# Mutating an antibody Fv against a bacterial UPF0033 protein

The target was a bacterial UPF0033 domain-containing protein, and the binder an antibody Fv. All structures and binding outcomes here are predictions, with no experimental measurements behind them.

Target sequence: MADKTLDVCGEVCPMPVLRTKRALEEMKAGKTLEVIVDYPPSKENVRRLALSEGNEVLEVKEEGNLIKILIRKR

Starting design: VH: QVQLVQSGAEVKKPGASVKVSCKAFGYTFTNYFIHWVRQAPGQGLEWVGWILGLSGKTNYAQKFQGRVTMTRDTSISTAYMELSRLRSDDTAVYYCARAETPYSGLAIWGQGTMVTVSS VL: DIQMTQSPSSVSASVGDRVTIACRASESVGGYLNWYQQRPGKAPQLLIYAASTLQSGVPSRFSGSGSGTDFTLTINSLQPEDFATYYCQQQVSYVFTFGGGTKLEIK

In silico complex, binder last:
């Protein structure tokens, strides 16, 4: 169970990345964020943002129409 | 077997509202969007919007913004579409539909619900 | 919203013919374009997704091509059961848009 869940389904670029960045900035190190997207380019952009800021991407999985990205804050 | 079963035909007067249901079978309802698509007699397909089973988040075509409300009840795996302030040009068959995967198109369709708006 | 324009609006052809239906988007949709077949009185059926991938169970005489703004659906060796209306539909954003449809009539 992630410490925080962020649903950015239906949001156009750049909102999925910007909202993910803001959520991570508000979190303490070691906490986990689950980001839910519905669009493969958003998946890649969110994953890239998280890694570029030194966070850890623990899991990326697809369940039905959802793509779920689990990020651990550095 | 994955399927979507819709509520029965409706006859309404102008100005009324209609609420159509779409019950899902054979899959994890919360992991999927339900789309609504309508088709007026003799006309083409028109996307109305979607609702995400998990959160209830919605997105509506601009044309329907302010008149359509989509909801769901996850306990009975059912999506709803309510269209208000009906007018005669809302007469159409309303379909619910679901994609198999992200960007795989709408592979699963309900049987359609005829909504007739007449005075 | 992205506008989808189909042409022709109707076409008549004979069994065995090759038929090509065009779909143009008002802005790029990449490869995120689907094709549907609708027989009279029935719900639409997905034929092709992601521009060129056949849905399971769809005969190989159907094919799709294109990317960006220009797409085509091709039916090789037209069969009597292919008499239907065909729709393209984009899904590059969270707002879906259908083309106006192409009615295929068999001579």
């Amino acid at each position: 169970m992630a410490d925080k869940t962020l649903d950015v389904c239906g949001e156009v670029c750049p909102m999925p990345v910007l909202r993910t960045k803001r959520a991570l900035e508000e979190m303490k190190a070691g906490k986990t964020l689950e980001v839910i997207v519905d669009y493969p380019p958003s998946k890649e952009n969110v994953r890239r943002l998280a890694l570029s800021e030194g966070n850890e991407v623990l899991e990326v999985k697809e369940e039905g129409n959802l793509i779920k990205i689990l990020i651990r804050k550095r | 077997q994955v399927q979507l079963v819709q509520s029965g035909a409706e006859v309404k007067k102008p100005g009324a509202s209609v609420k159509v249901s779409c019950k899902a079978f054979g899959y994890t309802f919360t992991n999927y969007f339900i789309h609504w698509v309508r088709q007026a007699p003799g006309q083409g397909l028109e996307w109305v919007g979607w609702i995400l089973g998990l959160s209830g988040k919605t997105n509506y075509a601009q044309k329907f913004q302010g008149r359509v409300t989509m909801t769901r009840d996850t306990s009975i795996s059912t999506a709803y579409m309510e269209l208000s302030r009906l007018r005669s040009d809302d007469t159409a068959v309303y379909y619910c539909a679901r994609a198999e995967t992200p960007y795989s198109g709408l592979a699963i369709w309900g049987q359609g619900t005829m909504v007739t708006v007449s005075s | 919203d992205i506008q989808m324009t189909q042409s022709p609006s109707s076409v008549s052809a004979s069994v065995g013919d090759r038929v090509t239906i065009a779909c143009r988007a008002s802005e790029s949709v990449g490869g995120y374009l689907n094709w549907y077949q609708q027989r009279p009185g029935k719900a639409p059926q997905l034929l092709i997704y992601a521009a060129s991938t056949l849905q399971s169970g769809v005969p190989s005489r159907f094919s799709g091509s294109g990317s960006g703004t220009d797409f085509t659906l091709t039916i090789n060796s037209l069969q009597p059961e292919d008499f239907a209306t065909y729709y393209c539909q984009q899904q590059v954003s969270y707002v879906f848009t259908f083309g106006g449809g192409t009615k295929l009539e068999i001579k």

H: and L: mark the binder's heavy and light chains, each numbered sequentially; unprefixed residues belong to the target.

At the start, H:Phe33 lay against Cys9, Asp38, Asn65 and Leu66, while several heavy-chain backbone groups hydrogen-bonded to Asn65. CDR-H2 and L:Tyr94 lined the stretch from Asp7 to Val12, and H:Tyr103 and L:Tyr32 met Tyr39. This design was the first reference, meaning the best design so far, from which each variant was made.

## H:p.Lys57Tyr

Under H:p.Lys57Tyr, predicted binding was far worse. The CDR-H2 lysine had formed a salt bridge with Glu11 and hydrogen bonds to the backbone of Asp7 and Cys9. Tyrosine lacks that flexible, charged tip, and the variant could not be placed reliably.

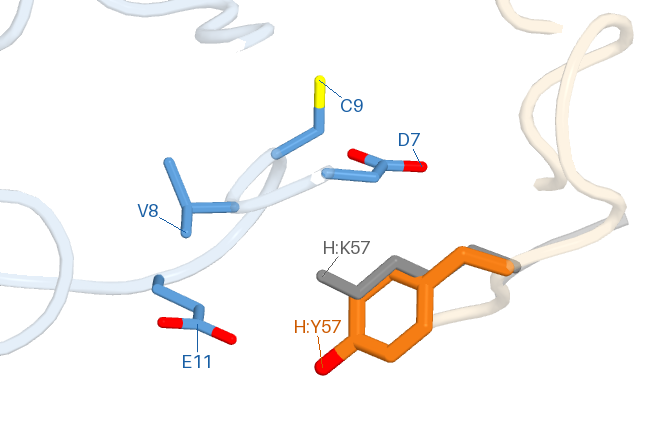
H:p.Lys57Tyr near Asp7, Cys9 and Glu11, with the old side chain gray, the new one orange and target residues blue. Here and below, any dashes link polar atoms that lie close in one sampled model; only those that persist from model to model count as bonds in the text.

## H:p.Tyr103Thr and L:p.Tyr32Phe

Placed in the reference, H:p.Tyr103Thr and L:p.Tyr32Phe left modelled binding about where it was. In CDR-H3, threonine kept Pro40 but lost Tyr39, while the CDR-L1 phenylalanine kept Tyr39 and added Pro41. These changes may have offset each other, and neither was kept.

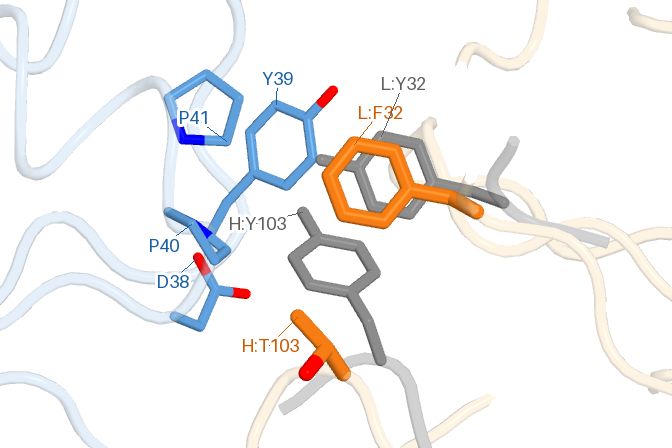
H:p.Tyr103Thr and L:p.Tyr32Phe beside Tyr39, Pro40 and Pro41.

## H:p.Phe33His and H:p.Thr101Ser

The variant with H:p.Phe33His and H:p.Thr101Ser was predicted to bind far more strongly, and became the reference. In CDR-H1, histidine traded packing against Cys9 and Leu66 for side-chain hydrogen bonds to Asp38 and Asn65. A polar ring plausibly suits those partners, although the serine, still only grazing the target, may have contributed.

Elsewhere, H:Tyr103 gained a hydrogen bond to Lys43, CDR-H2 lost its bonds to Asp7, and H:Lys57 exchanged its salt bridge for contact with Gly10.

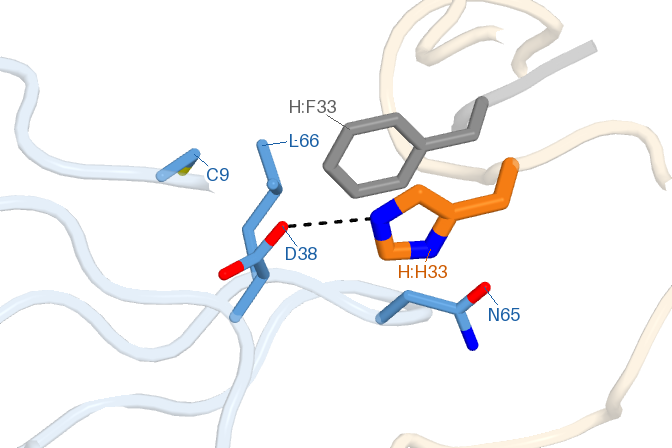
H:p.Phe33His among Cys9, Asp38, Asn65 and Leu66.

## H:p.Leu54Ile and H:p.Lys57Glu

Computed binding after H:p.Leu54Ile and H:p.Lys57Glu was far weaker. The leucine had only brushed Asp7 and Leu66, while the lysine had rested on Gly10. Glutamate may have been repelled by Asp7 and Glu11, but no trustworthy structure emerged.

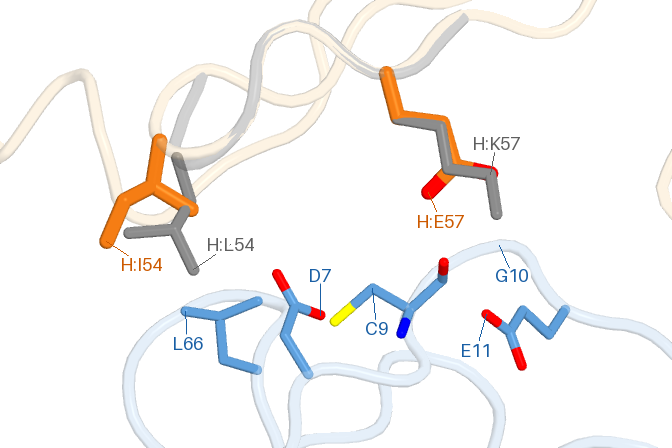
H:p.Leu54Ile and H:p.Lys57Glu, overlaid on the reference pose, near Asp7, Gly10, Glu11 and Leu66.

## H:p.Ala99Val and L:p.Tyr94Met

Once H:p.Ala99Val and L:p.Tyr94Met were made, the binder was expected to grip about as tightly as the reference. Valine, like alanine, scarcely reached Asn65. In CDR-L3, methionine lost tyrosine's hydrogen bonds but still lay against Gly10, Asp38 and Tyr39, which perhaps sufficed. The reference stayed.

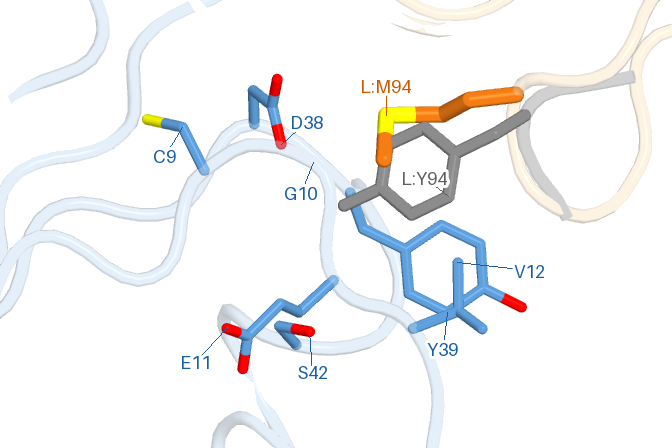
L:p.Tyr94Met beside Gly10, Val12, Asp38 and Tyr39.

## H:p.Thr30Ile and H:p.Lys57Ser

Under H:p.Thr30Ile and H:p.Lys57Ser, modelled binding was much worse. Position H:30 remained at the fringe of Leu66, whereas serine lost the Gly10 contact and only grazed Cys9. Losing lysine's reach and charge seems the likelier cause.

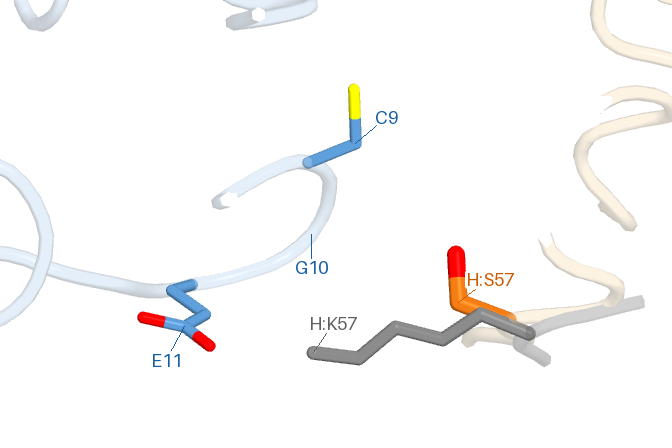
H:p.Lys57Ser near Cys9, Gly10 and Glu11.

## L:p.Tyr32Leu

Introducing L:p.Tyr32Leu shifted predicted binding unfavorably. In this reference, tyrosine had lightly touched Pro40 and Pro41; leucine just reached Tyr39. Such faint contacts do not explain the loss.

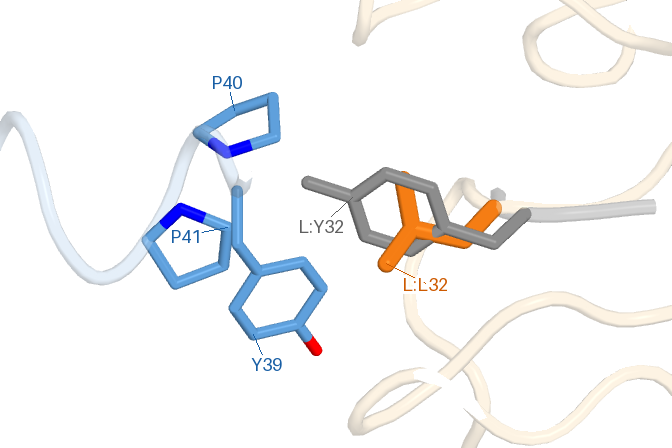
L:p.Tyr32Leu beside Tyr39, Pro40 and Pro41.

## L:p.Val92Phe

The L:p.Val92Phe variant was computed to bind more weakly than the reference. Valine had hardly met Tyr39. Phenylalanine's backbone hydrogen-bonded to it, but neighboring L:Ser93 lost its own bond there, so the bulkier residue apparently shifted the loop without adding packing.

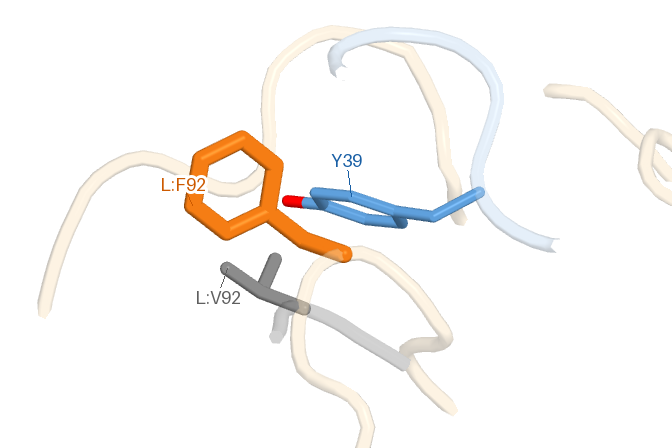
L:p.Val92Phe next to Tyr39.

## H:p.His33Arg and H:p.Ser101Leu

Predicted binding after H:p.His33Arg and H:p.Ser101Leu was far weaker. Arginine replaced histidine's side-chain hydrogen bonds with a salt bridge to Asp38, and leucine stayed peripheral. CDR-H3 also lost contacts with Pro40 and Lys43, suggesting that the larger residues disturbed the fit despite the charge pairing.

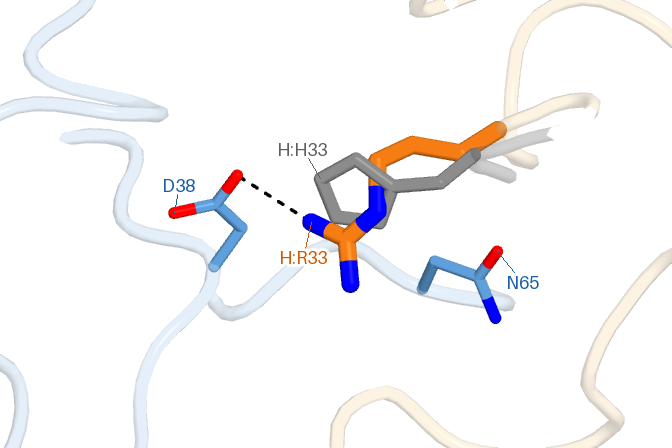
H:p.His33Arg beside Asp38 and Asn65.

## H:p.Leu52Phe

With H:p.Leu52Phe, the binder was expected to grip far more loosely. This CDR-H2 leucine had nestled against Cys9 and Leu66. A rigid ring may be too large for that space, though the variant's placement was too uncertain to tell.

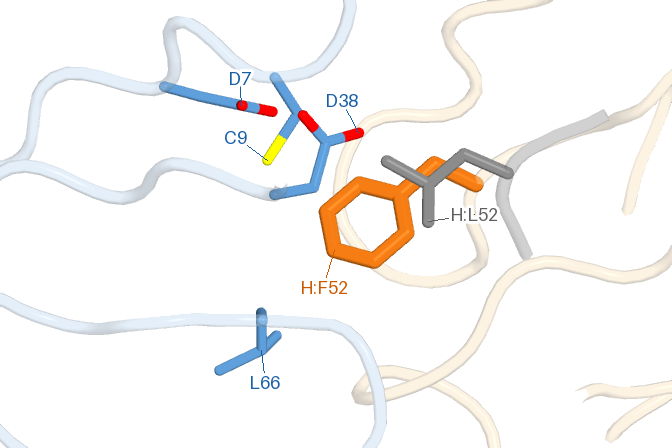
H:p.Leu52Phe among Asp7, Cys9, Asp38 and Leu66.

## H:p.Asn31Tyr and H:p.Lys57His

Under H:p.Asn31Tyr and H:p.Lys57His, computed binding was far worse. Tyrosine preserved the Glu63 contact and the backbone bond to Asn65, and histidine kept Gly10 while adding a hydrogen bond to its backbone. The contacts leave the drop unexplained; lysine's missing charge is one possibility.

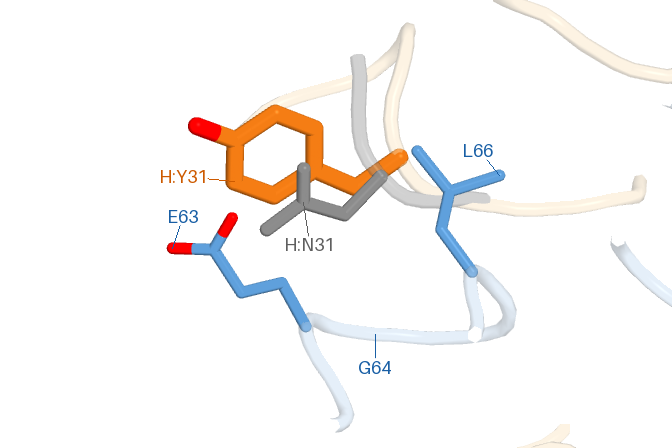
H:p.Asn31Tyr near Glu63, Gly64 and Leu66.

## L:p.Tyr94Arg

Placed in the reference, L:p.Tyr94Arg moved modelled binding in an unfavorable direction. Arginine retained Val12 and the bond to Gly10's backbone, but lost Asp38 and Tyr39. Methionine had kept both, hinting that packing there matters.

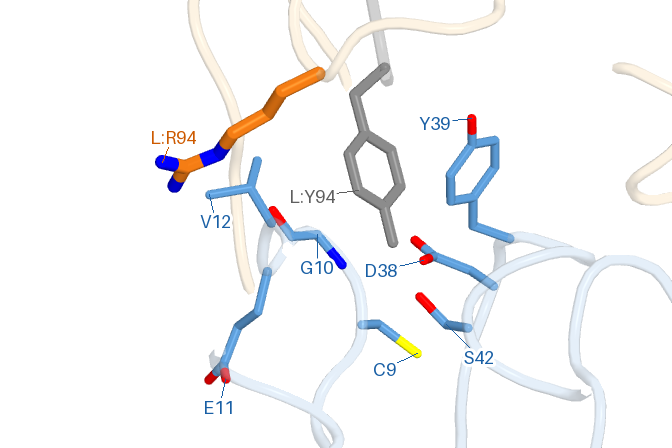
L:p.Tyr94Arg beside Gly10, Val12, Asp38 and Tyr39.

## H:p.Ala99Arg

The H:p.Ala99Arg variant was predicted to bind more strongly, and became the reference. Alanine had skimmed Asn65 from CDR-H3, and arginine added only a glancing contact with Asp38. Attraction to that acid is plausible, but no salt bridge appeared.

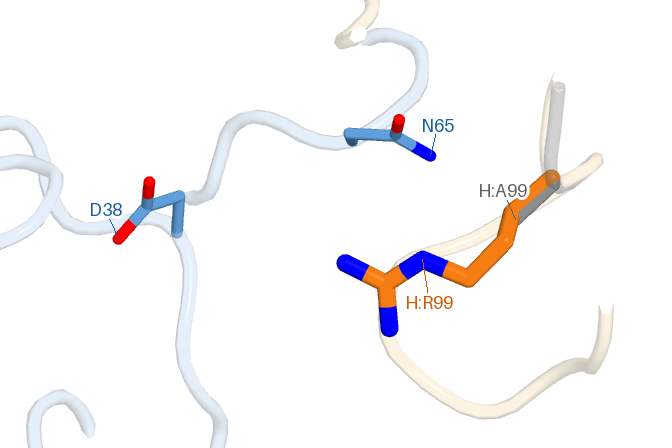
H:p.Ala99Arg near Asp38 and Asn65.

## H:p.Lys57Asp

Modelled binding after H:p.Lys57Asp was much weaker. Lysine had lain against Gly10; with aspartate, no dependable binding arrangement was found. This single mutation supports the idea that the surface around acidic Glu11 prefers a long, positive side chain.

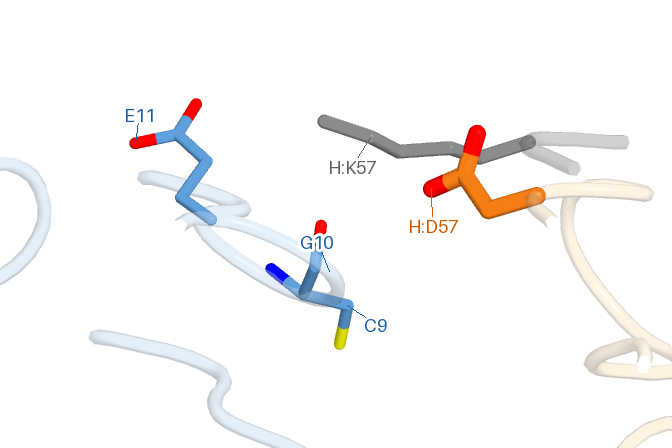
H:p.Lys57Asp near Cys9, Gly10 and Glu11.

## H:p.Glu100Asn and L:p.Tyr32Met

Once H:p.Glu100Asn and L:p.Tyr32Met were made, the predicted grip tightened, and both entered the reference. Methionine reached Tyr39 and Pro41, where tyrosine had packed against Pro41 alone. Asparagine remained marginal to Gly64 and Asn65, but removed a negative charge facing an acid-rich site, and H:Arg99 gained a backbone bond to Asn65. Either mutation could be responsible.

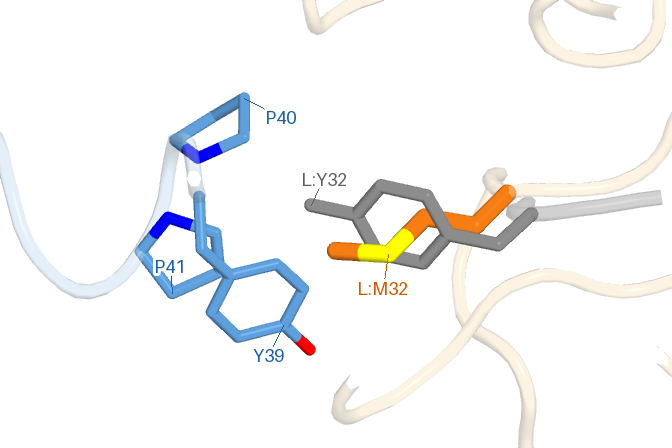
L:p.Tyr32Met beside Tyr39, Pro40 and Pro41.

## H:p.His33Phe and L:p.Met32Tyr

Under H:p.His33Phe and L:p.Met32Tyr, computed binding was far worse. Restoring these starting residues removed histidine's side-chain bonds to Asp38 and Asn65 and methionine's contact with Tyr39. That fits an important role for histidine without isolating it.

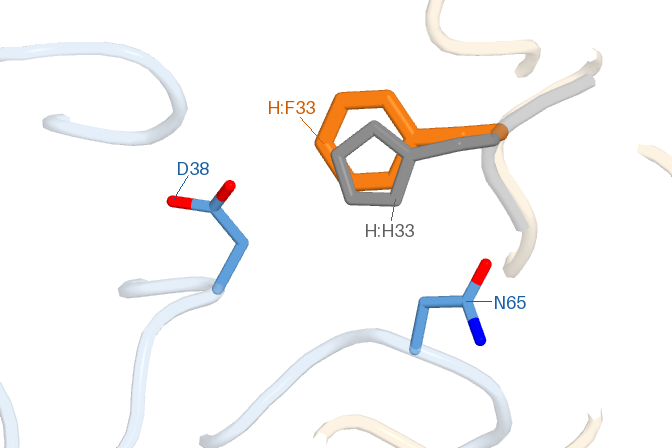
H:p.His33Phe beside Asp38 and Asn65.

## H:p.Arg99Tyr and L:p.Met32Thr

Together, H:p.Arg99Tyr and L:p.Met32Thr shifted predicted binding sharply for the worse. Tyrosine kept the backbone bond to Asn65 and added packing, but carried no charge. Threonine lost Tyr39 and Pro41 and found no lasting partner, while H:Tyr103 lost its bond to Lys43. Both charge and reach may have mattered.

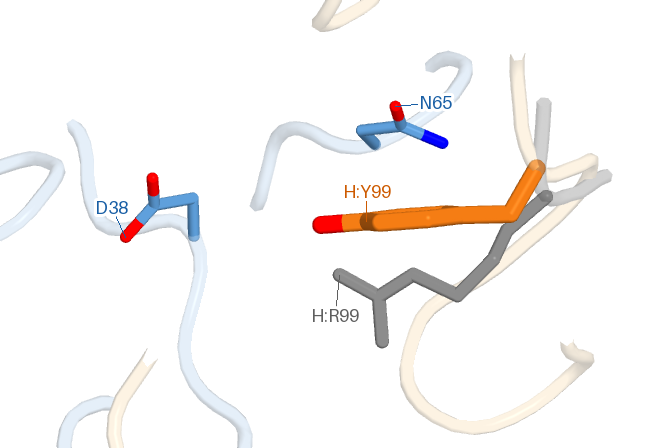
H:p.Arg99Tyr near Asp38 and Asn65.

## H:p.Thr30Ser and H:p.Tyr103Trp

The variant with H:p.Thr30Ser and H:p.Tyr103Trp was expected to bind more weakly than the reference. Serine, like threonine, merely brushed Leu66. Tryptophan kept Pro40 and added Glu62 and Ile67, but gave up the Lys43 hydrogen bond, possibly a poor exchange.

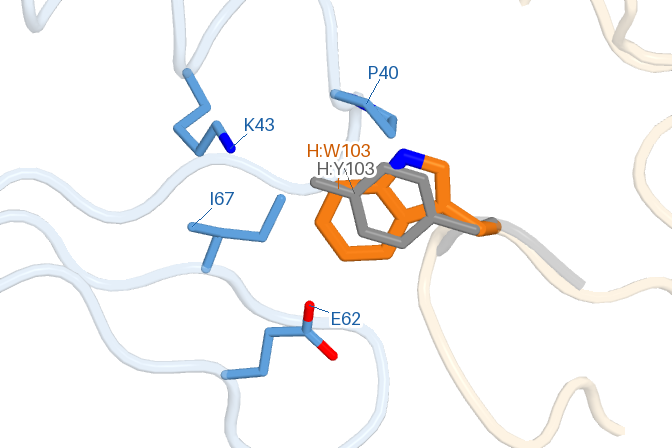
H:p.Tyr103Trp among Pro40, Lys43, Glu62 and Ile67.

## What this target wants from a binder

The best design carried H:p.Phe33His, H:p.Ala99Arg, H:p.Glu100Asn, H:p.Thr101Ser and L:p.Tyr32Met, and was predicted to bind far better than the start, with a confidently modelled interface.

Final design: VH: QVQLVQSGAEVKKPGASVKVSCKAFGYTFTNYHIHWVRQAPGQGLEWVGWILGLSGKTNYAQKFQGRVTMTRDTSISTAYMELSRLRSDDTAVYYCARRNSPYSGLAIWGQGTMVTVSS VL: DIQMTQSPSSVSASVGDRVTIACRASESVGGMLNWYQQRPGKAPQLLIYAASTLQSGVPSRFSGSGSGTDFTLTINSLQPEDFATYYCQQQVSYVFTFGGGTKLEIK

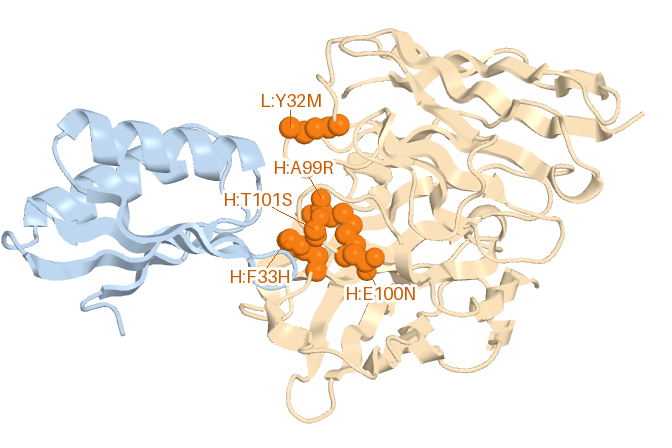
The final complex, with the target pale blue, the binder pale orange and the mutated side chains as orange spheres.

The predictions favor a compact polar ring at H:33 bonding to Asp38 and Asn65, supported by backbone bonds to Asn65 from H:31, H:33 and H:99. Along Cys9 and Gly10, they favor leucine at H:52 and lysine at H:57, and near Asp38, arginine at H:99. Position L:94 appears to need a side chain that covers Asp38 and Tyr39. Flexible methionine at L:32, neutral asparagine at H:100 and hydrogen-bonding tyrosine at H:103 also look favorable, though, as with H:33, the evidence came from paired mutations.

The predictions argue against replacing H:Lys57, adding aromatic bulk at H:52 or L:92, and assuming that an extra contact or salt bridge will improve a design.